# Designing a helical minibinder against a winged helix domain

A phenylalanine on a helix near the target's C-terminus sits between a valine and a pair of acidic residues, offering a binder both greasy surface and negative charge. The target is a winged helix DNA-binding domain-containing protein from Bacteroidota, and the binder was a 90-residue miniprotein. All structures and outcomes here were computed, and none has been tested experimentally.

Target sequence: MFKDLNPILHSQLRLTIISFLVSNGKSDFNKLKEISNATSGNISVQLKKLEKVNYISITKGFLNNYQHTSIEITKDGIDAFEEYVNAIKQYLK

Starting binder: DDDDEDDFLKRRAKILIQLLRILVKVFRKNGDDDDDIDLDEILEKVDDLIDELKKSKGASSKELKAALQKLVPALVKLIQKVIRLIDEDQ

Binder helix 1 lay along that phenylalanine, the target's Phe81, and its neighbors from Ile78 to Leu92. Helix 3 mainly covered the target's His10 to Asn24. Substitutions always refer to the binder, and each mutant was made from, and compared with, the best design so far, called the reference.

## The Phe81 patch and the edges

The I15Q, L68A, D89N mutant was predicted to perform far worse than the reference. Ile15 had rested against the target's Phe81, Glu82 and Val85, whereas Leu68 and Asp89 only grazed the target. The mutant could not be placed reliably. A polar amide on a hydrophobic patch is a plausible cause, though it was not tested alone.

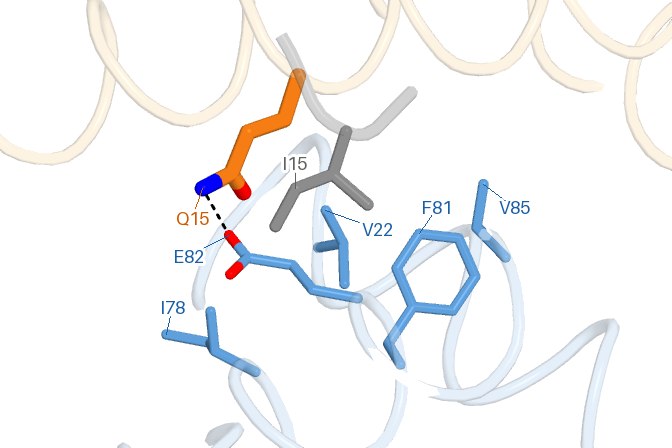
I15Q near the target's Phe81, Glu82 and Val85, with the old side chain gray, the new one orange and target residues blue. These views use one predicted model apiece and draw its polar contacts as dashes; the description keeps to bonds found in a majority of the models.

K29Q made for an essentially unchanged binder in the prediction. Neither side chain kept steady contact with the target, so this helix 1 charge apparently mattered little.

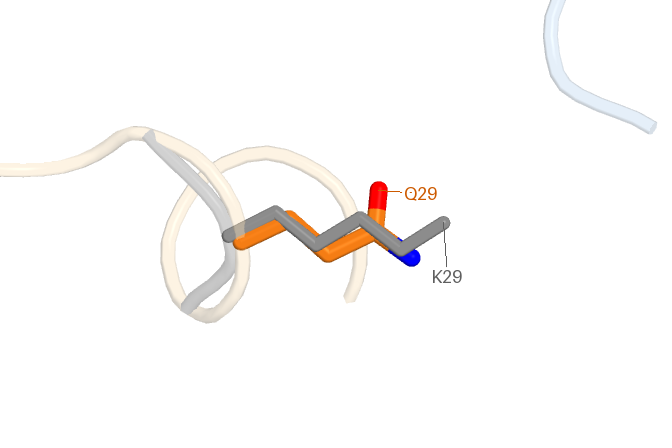
K29Q, with no target residue close enough to draw.

## Helix 3 and its neighbors

Q69N, I79L and I86W together sharply reduced predicted binding. Gln69 had hydrogen-bonded to the target's Asn24 and Ser23 backbone, but the shorter asparagine merely brushed Asn24. Leu79 still touched the target's Leu15, while bulky Trp86 exchanged the target's Tyr91 for His10, Ile88 and Leu92. Lost reach or added bulk could each have contributed.

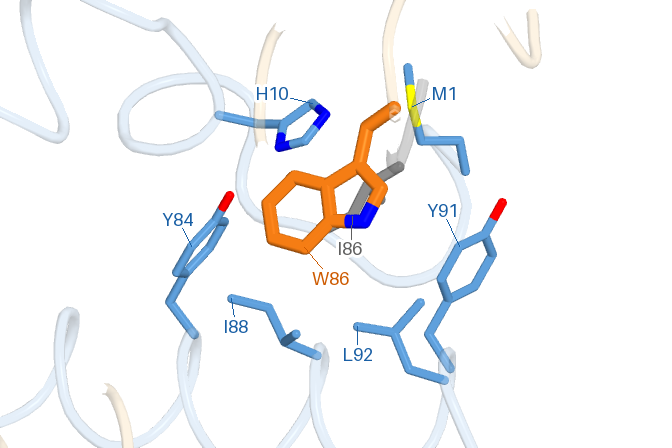
I86W among the target's His10, Ile88, Tyr91 and Leu92.

The Q18V, L75E, R84N mutant was computed to perform on a par with the reference. Val18 settled against the target's Val85, and position 84 stayed marginal. Leu75 had leaned on the target's Ser19; glutamate instead hydrogen-bonded to Ser19 and Ser23. These hydroxyls seemed to accept either kind of partner.

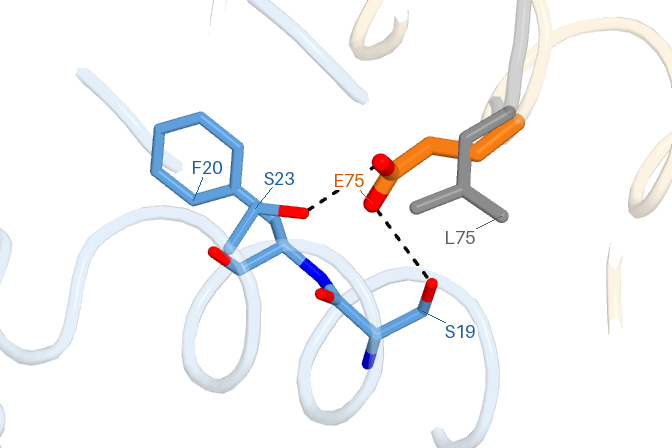
L75E beside the target's Ser19, Phe20 and Ser23.

L16F, L19I and I83V made for a worse predicted binder. Phe16 kept the target's Ser23 but lost Val22 and Phe81, while Ile19 preserved leucine's contacts. Val83, a carbon shorter than isoleucine, held the target's Gln12 but no longer reached His10 or Leu15. Thinner packing on both helices may explain the decline.

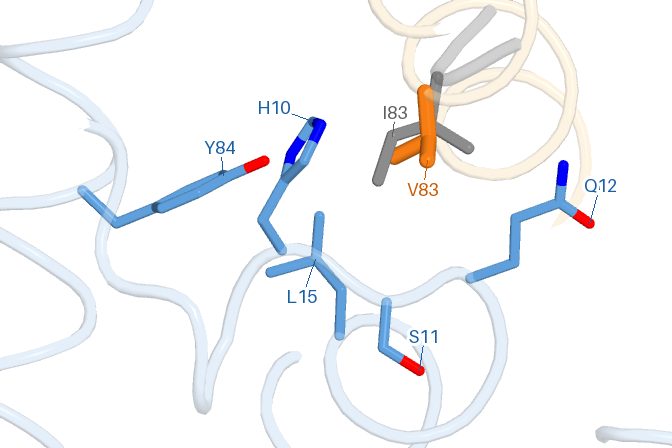
I83V near the target's His10, Gln12 and Leu15.

## Both helices and the target's termini

I15L, L23F and V26I together improved predicted binding. The binder's Leu15 kept the target's Phe81 and Glu82, giving up Val85. Leu23 had made no steady contact, but phenylalanine reached the target's Leu15 and Ile88, and Ile26 added the target's Tyr91 to the existing Leu92 contact. Larger hydrophobic side chains plausibly filled spare room, though no substitution can take sole credit. All three were carried forward in the new reference.

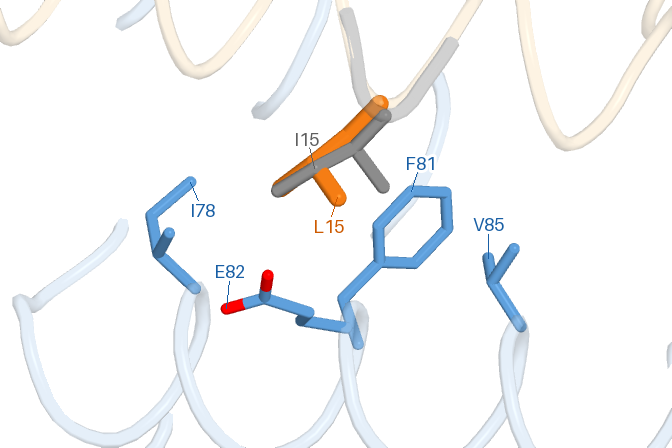
I15L against the target's Ile78, Phe81, Glu82 and Val85.

The N30V, I83L, I86L mutant was predicted to perform worse than this reference. Position 30 lost only a glancing contact. Both new leucines, however, let go of the target's His10, and the binder's Asp87 lost its hydrogen bond to that residue. Isoleucine branches closer to the backbone than leucine does, which may have suited this surface.

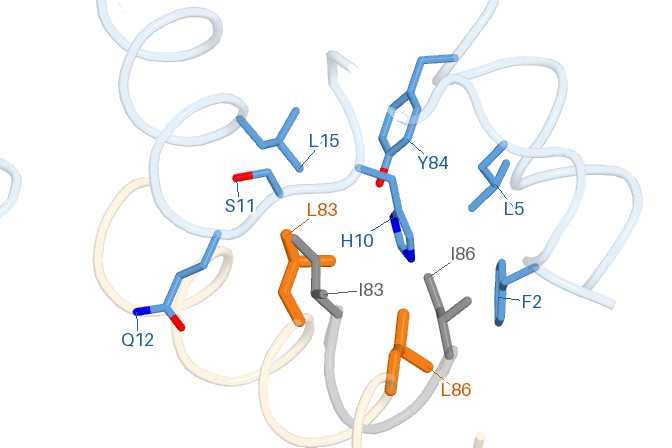
I83L and I86L near the target's Phe2, His10, Gln12 and Leu15.

D89M alone made for a better predicted binder. In the reference, Asp89 touched and hydrogen-bonded to the target's Tyr91. Methionine kept the packing, and the binder's Gln90 now supplied a hydrogen bond to Tyr91. A flexible, nonpolar side chain probably suited the aromatic ring better than a carboxylate. D89M joined the reference.

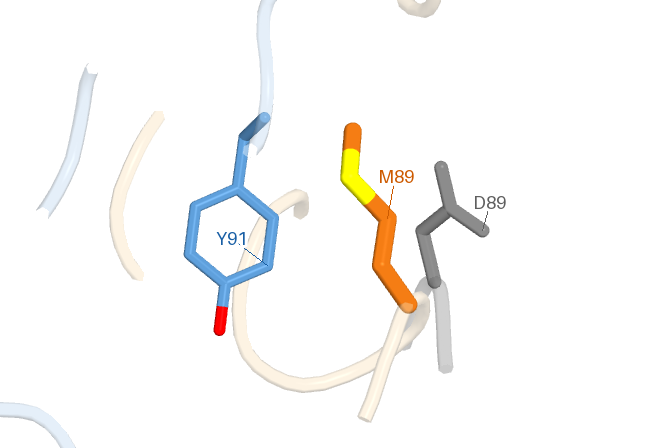
D89M beside the target's Tyr91.

## Along helix 1 and across to helix 3

I22Y, I26E and V76T greatly reduced predicted binding. Ile22 had nestled among the target's Ile88, Lys89 and Leu92; tyrosine kept only Lys89, adding a hydrogen bond to its backbone. Glu26 was marginal, as Ile26 had become, and Thr76 drew away from the target's Thr16. Each substitution added polarity, apparently at the expense of packing.

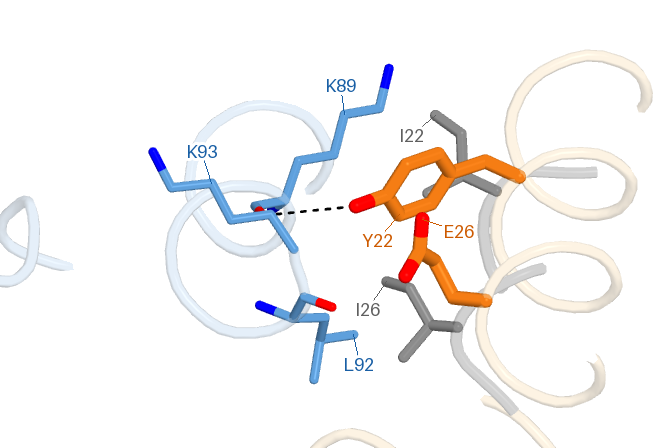
I22Y and I26E near the target's Lys89, Leu92 and Lys93, with the old binder laid onto the new pose.

The R12M, I22Q, V72M mutant was computed to perform far worse than the reference. Arg12 had hydrogen-bonded to the backbone of the target's Val22 and Ser23, which methionine's side chain cannot do. Ile22's hydrophobic side chain and Val72's fit against the target's Phe20 changed too. No dependable binding arrangement emerged, so the damage could not be apportioned.

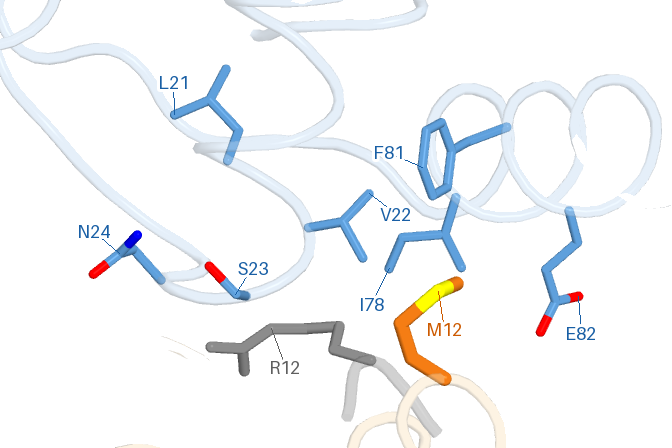
R12M near the target's Val22, Ser23 and Ile78.

F8I, V76L and I79M made for a much worse predicted binder. Phe8 had covered the target's Ile78, which isoleucine failed to reach. Leu76 still met the target's Thr16, and Met79 kept Leu15 and Thr16 but lost Gln12. The binder's Gln69, Leu75 and Ile83 also shed contacts, suggesting that longer side chains had unsettled helix 3.

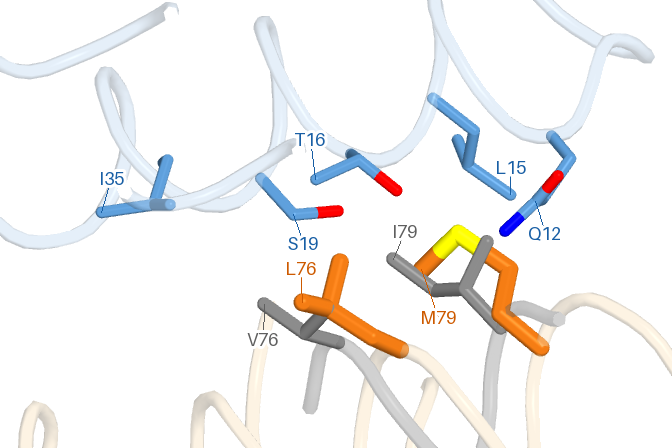
I79M and V76L facing the target's Gln12, Leu15, Thr16 and Ile35.

L16F, L19K and I83F reduced predicted binding by a wide margin. Phe16 and Phe83 kept their predecessors' partners, although the binder's Ile86 and Asp87 lost hold of the target's His10. Lys19 stayed on the target's Phe81 and Val85 and hydrogen-bonded to Ser19. That bond may not have repaid the cost of putting a charge in greasy surroundings.

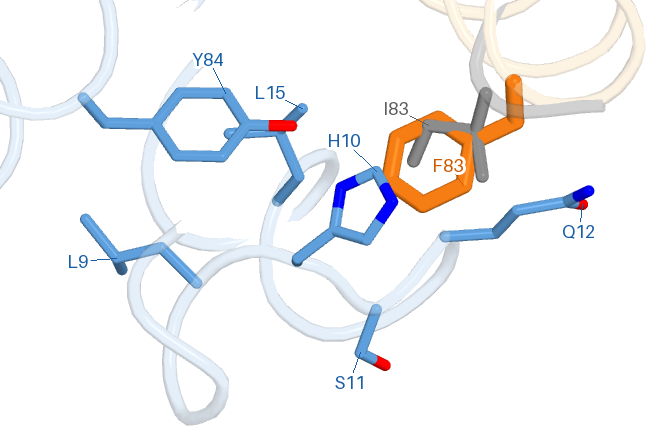
I83F beside the target's His10, Ser11, Gln12 and Leu15.

## Around the target's Phe81 to Leu92

The I22H, K29P, L75V mutant was predicted to perform worse than the reference. His22 kept the target's Lys89 and hydrogen-bonded to the Leu92 backbone, but gave up packing against Ile88 and Leu92. Val75 touched the target's Ser19 and Ser23. Pro29 made no steady contact, yet proline lacks a backbone NH and may have disturbed helix 1.

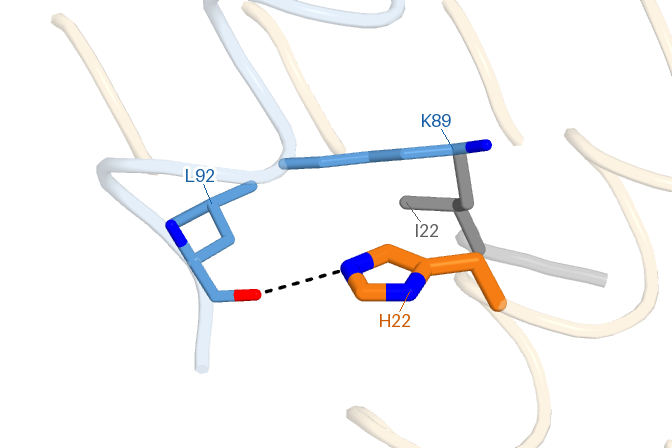
I22H near the target's Lys89 and Leu92, with the old binder laid onto the new pose.

L19Y alone made for a far worse predicted binder. Tyrosine retained leucine's contacts with the target's Phe81 and Val85, added Leu15 and Ile88, and hydrogen-bonded to Ser19. These gains do not explain the result. Perhaps the ring crowded the site or its hydroxyl was costly to bury; as with lysine, a new hydrogen bond did not signal a better fit.

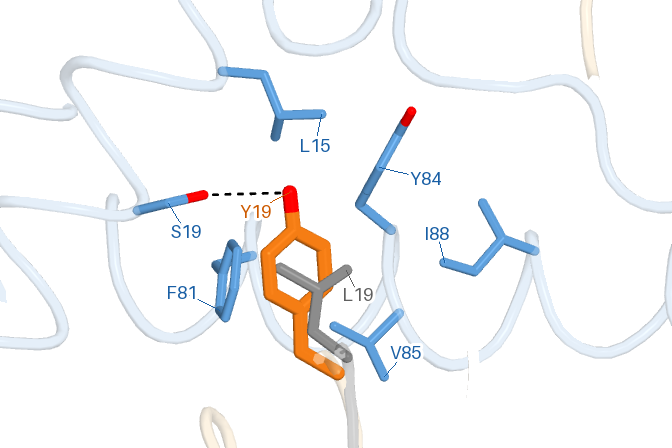
L19Y among the target's Leu15, Ser19, Phe81, Val85 and Ile88.

I22V, K29P and I79L reduced predicted binding. Val22 preserved isoleucine's partners, but Leu79 lost the target's Thr16, and the binder's Phe23 slipped off the target's Ile88. Proline again made no steady contact, and its possible effect on the helix could not be separated from the looser packing.

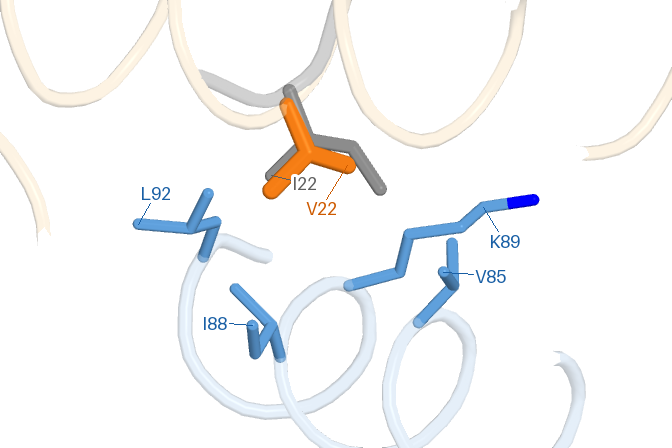
I22V near the target's Val85, Ile88, Lys89 and Leu92.

The L15Y mutant was computed to perform worse than the reference. Tyrosine kept the target's Phe81 and Glu82 and regained Val85, but the binder's Arg11 lost its contact with the target's Ile78 and its salt bridge to Asp79. The larger ring may have displaced this neighbor one helical turn away.

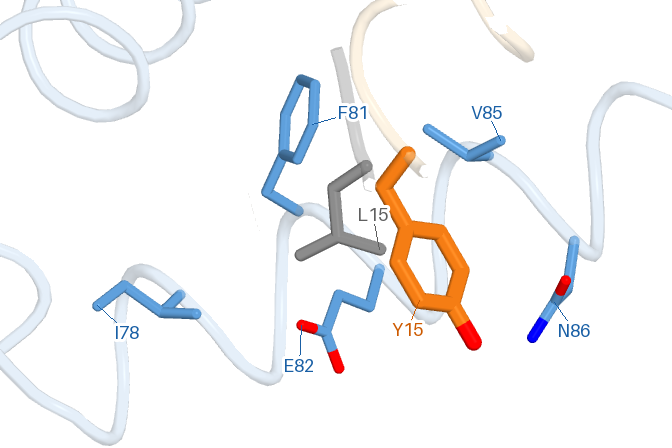
L15Y beside the target's Ile78, Phe81, Glu82 and Val85.

## The whole interface

The best design carried I15L, L23F, V26I and D89M. It was predicted to bind far better than the starting design, with a well-defined interface.

Final binder: DDDDEDDFLKRRAKLLIQLLRIFVKIFRKNGDDDDDIDLDEILEKVDDLIDELKKSKGASSKELKAALQKLVPALVKLIQKVIRLIDEMQ

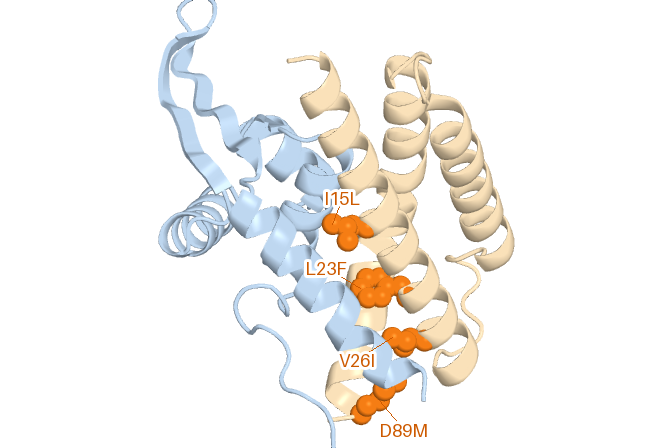
The final complex, with the target pale blue, the binder pale orange and side chains that differ from the start as orange spheres.

On helix 1, the predictions favor medium-sized aliphatic side chains along the target's Phe81 to Leu92: leucine at binder positions 15 and 19, and isoleucine at 22. Phe23 and Ile26 accompanied these well. The favored design also keeps Phe8 on the target's Ile78, Arg11 paired with Asp79 and Glu82, and Arg12 bonded to the Val22 and Ser23 backbone.

On helix 3, they favor Val76 and isoleucines at 79, 83 and 86 against the target's His10 to Thr16, with Gln69 and Asp87 hydrogen-bonding at either end. The target's Tyr91 is best met by methionine at binder position 89. Polar alternatives appear tolerable at 29 and 75.

The clearest thing to avoid is tyrosine at binder position 15 or 19, each predicted to weaken binding on its own. Mutants with several substitutions also argue, less directly, against polar side chains at 15, 19 or 22, proline at 29, and reshaping the helix 3 isoleucines.